The surface covered by this binder was a patch of short strands and loops on a lipoyl-binding domain-containing protein from Chloroflexota. Acidic side chains lay among hydrophobic ones there, facing a helical minibinder of 68 residues. All structures and binding effects described here came from computation, and none was measured.

Target sequence: MALIEVKMPKYGMTMTHGIIAKWHVSEGDHIEKGQPLLTIETEKVSTDLEAPASGTVVELTFAQDDEAEVGAVIAYIEES

Starting binder: SEDSSAEGRRARRARRRRVRARVLAVVRDLVARGASEREKEEMREVARRLAEEDESSRDFARALIRML

Modelled complex:
Amino acid sequence: MALIEVKMPKYGMTMTHGIIAKWHVSEGDHIEKGQPLLTIETEKVSTDLEAPASGTVVELTFAQDDEAEVGAVIAYIEES
Amino acid sequence: SEDSSAEGRRARRARRRRVRARVLAVVRDLVARGASEREKEEMREVARRLAEEDESSRDFARALIRML
């Protein structure tokens, strides 16, 4: 089993952070690779970030409406 | 004030995230280099204490133990 770090991606050259507009999953949920995890909002775009692996959502480290810096771990997934 | 309280909560979450990153890095290293069972058990004990001292870390700690 592997513990996967999901990080706030960089969508544009000047992006320094994104807002957690909505979580589509909860801690304890089973998820599939490619499933939408959350909607990220930036100055220029609102888009979904997809699960990088199938497994269980272990932890969501930022709340809805929180600001997360690029590269911050926003979730942990235990790959199954 | 309200801003100080919100700032305090953000600071605590940030510290928690840093601790998680550090502990996960150690566990990954132990697994990658095929560490001894003694080293792994010492890290399992660290993970167990994390879960005992901070209820919100319970599931993270259990996942670490499963990696080892």

Each trial made one substitution in the parent sequence, meaning the best design up to that point.

## Trial 1: R13Y

Arg13, on the binder's first helix, formed a salt bridge with the target's Asp66. Honestly, the R13Y mutant looked like a large step backward in predicted binding, and it was dropped. The tyrosine lay against the target's Thr61, Phe62 and Ala63, while the binder's Arg9 took over the bridge. Since Asp66 still had a partner, the trouble may have been fitting a bulky ring against that loop.

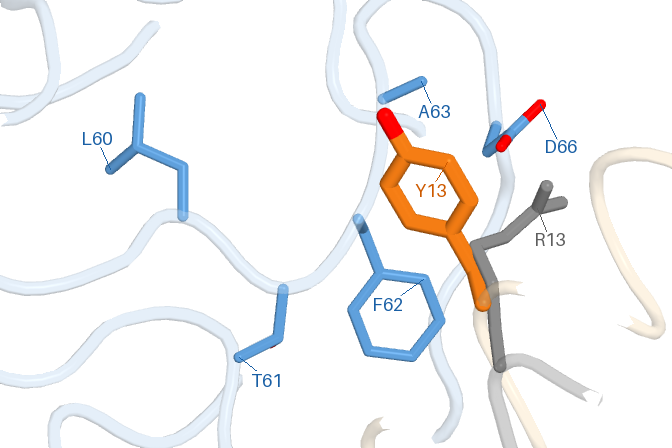
R13Y near the target's Thr61, Phe62, Ala63 and Asp66, with the old side chain gray, the new one orange and target residues blue. These views use one predicted model apiece and draw its polar contacts as dashes; a bond that most other predictions lack is treated as absent in the text.

## Trial 2: D59F

Asp59, on the binder's third helix, only grazed the target's Val58. The predicted effect of D59F was an improvement, and it joined the parent sequence. The phenylalanine rested on the target's Glu27, Gly28 and Val58. Glycine has no side chain, which probably left room for a flat ring, and removing a negative charge near Glu27 may also have helped.

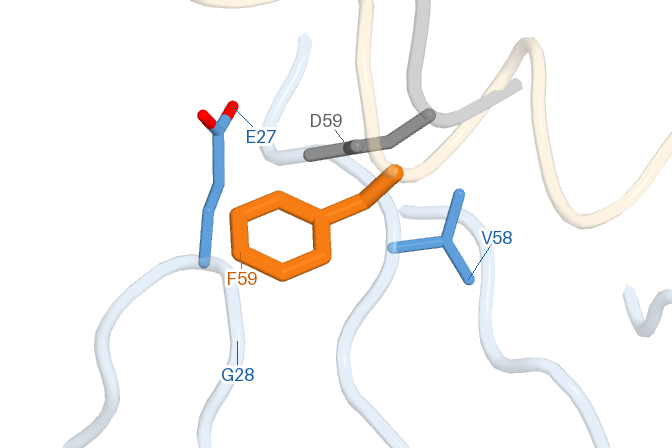
D59F with the target's Glu27, Gly28 and Val58.

## Trial 3: M67L

Met67, near the binder's C-terminus, leaned on the target's Leu3. With M67L, predicted binding was preserved, and the parent sequence stayed as it was. Leucine kept the contact, although the binder's Phe60 lost Leu3 and its Arg10 lost the target's Asp66. Either hydrophobic side chain seemed adequate here.

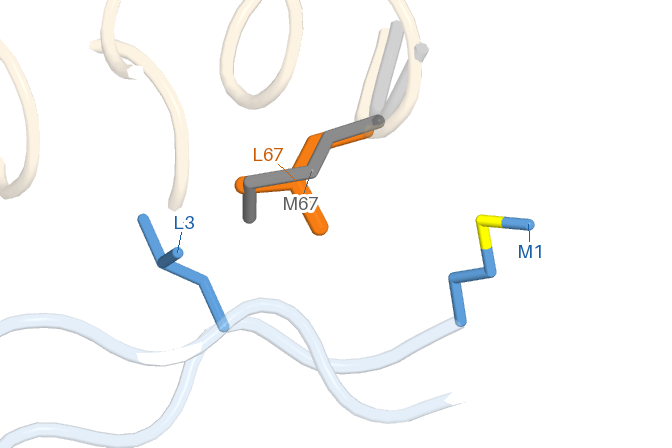
M67L with the target's Met1 and Leu3.

## Trial 4: R28M

The binder's Arg28, on the first helix, hydrogen-bonded to the backbone of the target's Leu3 and formed a salt bridge with Glu5. The R28M mutant looked far worse in the predictions and was discarded. Methionine found no lasting contact with the target. It has much of arginine's length but neither its charge nor its hydrogen-bond donors, so the substitution probably removed a polar anchor.

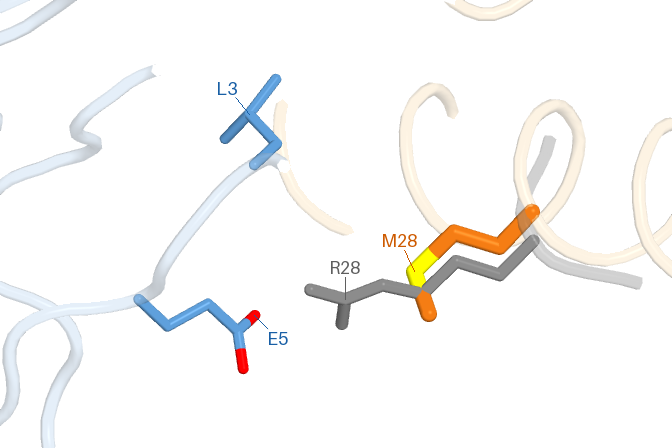
R28M with the target's Leu3 and Glu5.

## Trial 5: R13F

In the current parent sequence, Arg13 touched the target's Ala63 as well as pairing with Asp66. For R13F, the prediction was a large impairment, so arginine stayed. Like tyrosine, phenylalanine settled on the target's Thr61, Phe62 and Ala63. Two similar results suggested that the ring itself suited this spot poorly, with or without a hydroxyl.

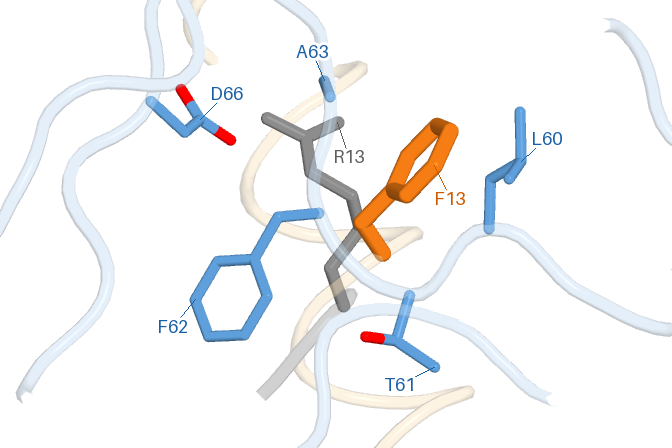
R13F with the target's Thr61, Phe62, Ala63 and Asp66.

## Trial 6: S56F

Ser56, in the loop before the binder's third helix, brushed the target's Glu27. S56F enhanced predicted binding and was carried forward. The ring itself made only glancing contact with the target's Glu59. Next door, however, the binder's Ser57 gained hydrogen bonds to the backbone of the target's Val58 and to Glu59. The benefit may have been indirect, with the loop settling better against that strand.

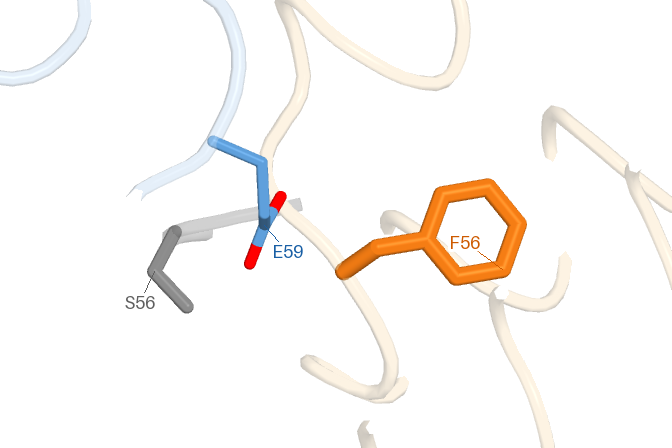
S56F near the target's Glu59, with the old binder laid onto the new pose.

## Trial 7: V26I

Val26, on the binder's first helix, had no persistent contact with the target. Honestly, the V26I mutant looked like a wash in the predictions, and it was not kept. Isoleucine did not engage the target either, so its extra carbon probably had little to offer the interface.

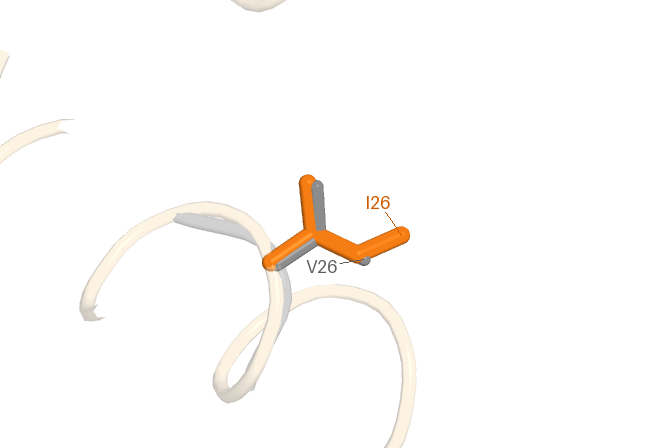
V26I, with no target residue close enough to be drawn.

## Trial 8: F59I

The binder's Phe59 covered the target's Glu27, Gly28 and Val58. F59I was predicted to impair binding, and phenylalanine remained. Isoleucine still reached Glu27 and Val58 but lost Gly28. Hydrophobicity alone was apparently not enough, since a shorter, branched side chain could not cover the same surface as a broad ring.

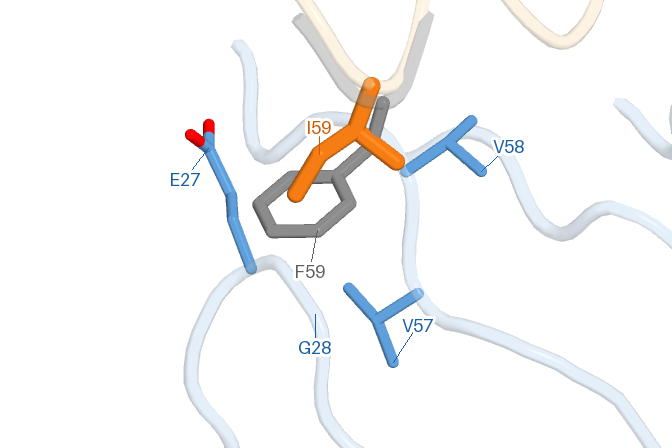
F59I with the target's Glu27, Gly28, Val57 and Val58.

## Trial 9: A11E

Ala11, early in the binder's first helix, made no regular contact with the target. With A11E, predicted binding was essentially unchanged, and so the parent sequence stood. The glutamate also stayed clear, probably too far from the target's acidic residues for its charge to matter.

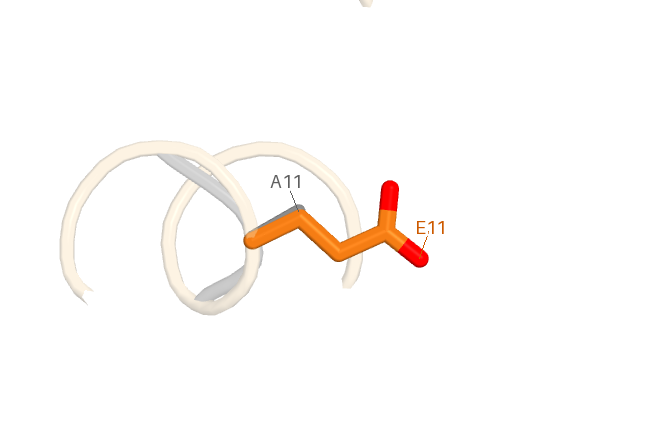
A11E, with no target residue near enough to appear.

## Trial 10: L24M

Leu24, on the binder's first helix, sat against the target's Leu3 and Tyr76. The L24M mutant looked like a step backward in modelled binding and was set aside. Methionine touched the same two residues, so the contacts did not explain the loss. One possibility was that the more compact, less flexible leucine fitted this hydrophobic patch more snugly.

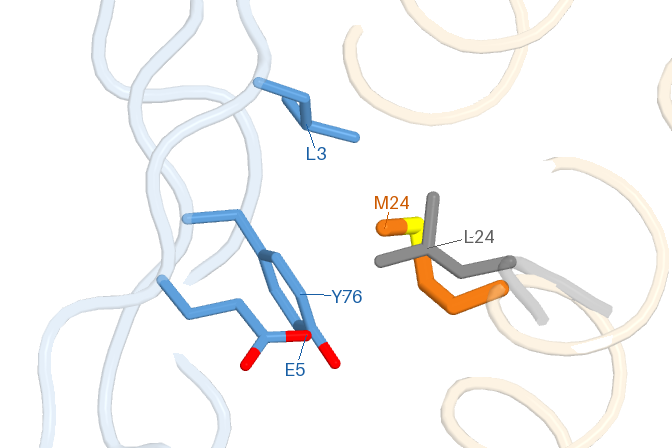
L24M with the target's Leu3, Glu5 and Tyr76.

## Trial 11: M67L

M67L came up again, now in a parent sequence carrying Phe56, with the binder's Met67 still resting on the target's Leu3. The predicted result was a wash, and methionine was retained. Leucine again held the Leu3 contact, supporting the idea that this position accepted either side chain.

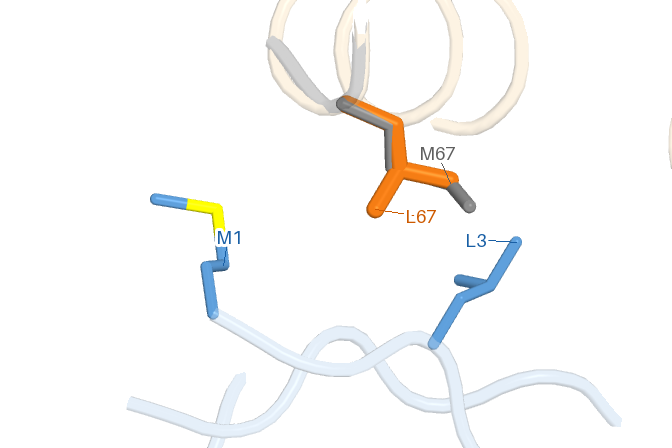
M67L in the later parent sequence, with the target's Met1 and Leu3.

## Trial 12: R20A

Arg20, on the binder's first helix, lay across the target's Glu59 and Thr61 and formed a salt bridge with Glu59. R20A enhanced predicted binding and became part of the parent sequence. Alanine hardly reached the target, just skimming Tyr76. Meanwhile the binder's Arg16, one turn away, took up the bridge to Glu59, and its Arg66 gained packing against the target's Glu78. The smaller residue may have relieved crowding while a neighbour supplied the charge.

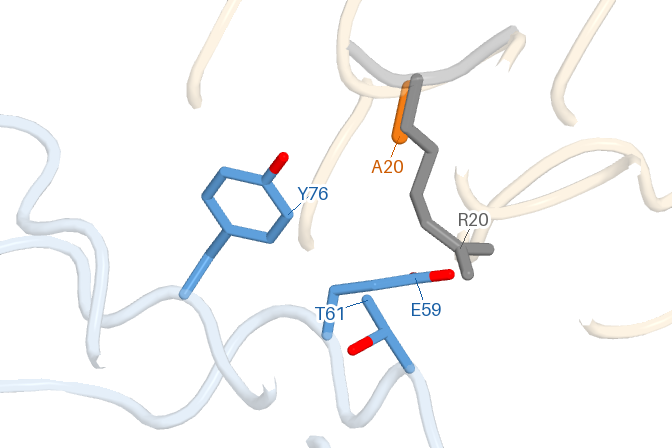
R20A with the target's Glu59, Thr61 and Tyr76.

## Trial 13: A20W

The binder's new Ala20 had only its faint contact with the target's Tyr76. Honestly, the A20W mutant looked like a large step backward in the predictions, and alanine stayed. Tryptophan pressed on the target's Glu59 and Thr61, and the binder's Arg66 lost its packing on Glu78. Both large residues at position 20 had fared worse than alanine, which suggested that space was tight.

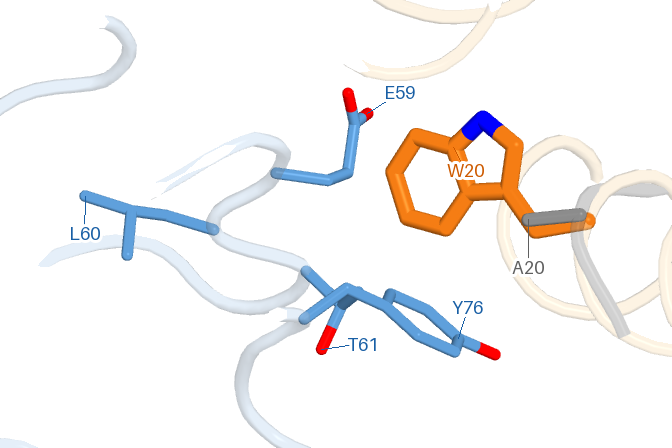
A20W with the target's Glu59, Leu60, Thr61 and Tyr76.

## Trial 14: R16P

Arg16, within the binder's first helix, now held the salt bridge to the target's Glu59. For R16P, the computed outcome was a large impairment, and the substitution was rejected. Proline touched the target's Phe62, the binder shifted position, and its Arg17 lost a hydrogen bond to the backbone of the target's Thr61. Proline both removes the charge and tends to distort a helix, and this trial could not separate those effects.

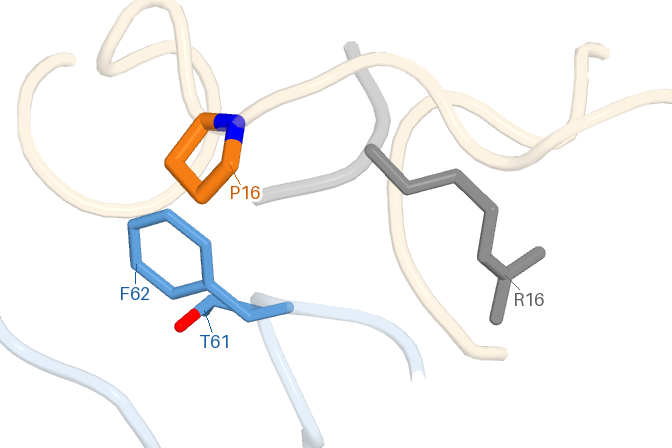
R16P near the target's Thr61 and Phe62, with the old binder laid onto the new pose.

## Trial 15: R66Y

Arg66, on the binder's third helix, touched the target's Met1 and Glu78, forming a salt bridge with the latter. R66Y left predicted binding about the same and was not adopted. Tyrosine kept only the Met1 contact. The bridge may have been worth little, or the ring's packing may have made up for it.

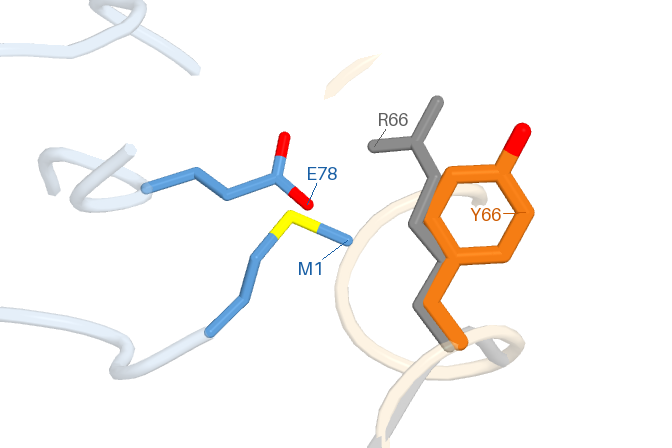
R66Y with the target's Met1 and Glu78.

## Trial 16: F56Y

Phe56, in the binder's loop, made light contact with the target's Glu59. The F56Y mutant looked like a wash in modelled binding, so phenylalanine stayed. Tyrosine grazed Glu59 in the same way, and its hydroxyl brought no evident gain. Either ring seemed able to support the loop.

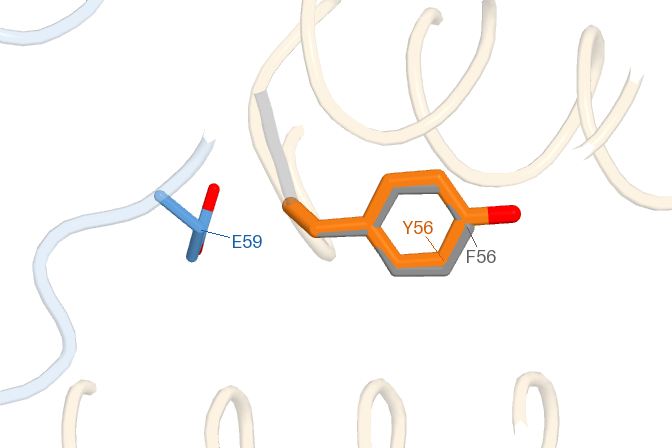
F56Y with the target's Glu59.

## Trial 17: R13N

The binder's Arg13 still touched the target's Ala63 and paired with Asp66. R13N was predicted to make little difference, and arginine was retained. Asparagine only brushed the target's Thr61, Ala63 and Asp66, while the binder's Arg10 gained contact with Asp66. The Arg13 salt bridge thus appeared dispensable, pointing to the aromatic rings as the likelier cause of the earlier losses here.

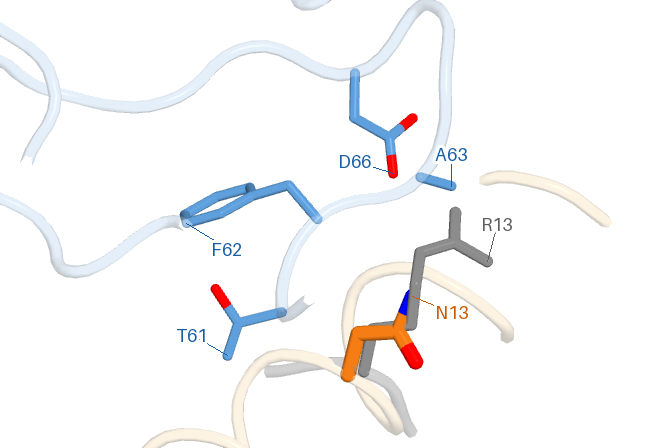
R13N with the target's Thr61, Phe62, Ala63 and Asp66.

## What the target wanted

The best design carried D59F, S56F and R20A. Its predicted binding was far better than that of the starting binder, and its interface was modelled with confidence.

Final binder: SEDSSAEGRRARRARRRRVAARVLAVVRDLVARGASEREKEEMREVARRLAEEDEFSRFFARALIRML

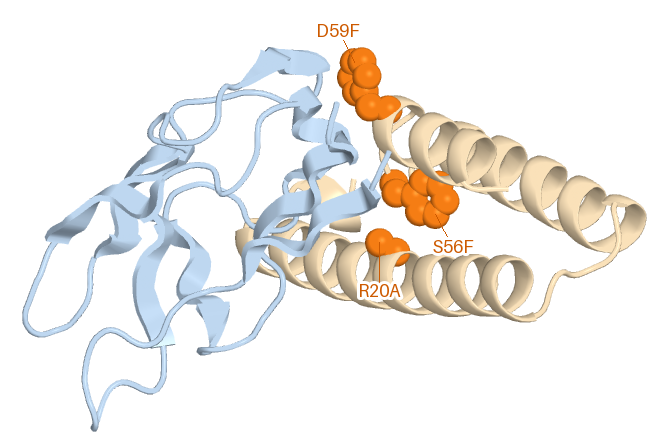
The final complex, with the target pale blue, the binder pale orange and the side chains that differ from the start shown as orange spheres.

The predictions favored a hydrophobic centre on the target's Leu3 and Tyr76, covered by the binder's Leu24, Phe60 and Met67. Leucine was preferred to methionine at binder position 24, while either served at 67. Phenylalanine at binder position 59 extended the cover over the target's Glu27, Gly28 and Val58. An aromatic residue at binder position 56 was also favored, perhaps because it helped the neighbouring Ser57 hydrogen-bond to the target's strand.

Around this centre, the predictions favored arginines paired with acidic side chains or backbone. The binder's Arg28, reaching the target's Glu5 and Leu3, had the clearest support. Its Arg16 paired with the target's Glu59, and its Arg17, never substituted, held the backbone of Thr61. The salt bridges from binder positions 13 and 66 appeared replaceable.

Finally, the predictions favored keeping binder position 20 small, and avoiding aromatic rings at 13, proline at 16 and the loss of arginine at 28. Touching more of the target was not reliably helpful, since rings at 13 and 20 added packing yet were predicted to bind far worse.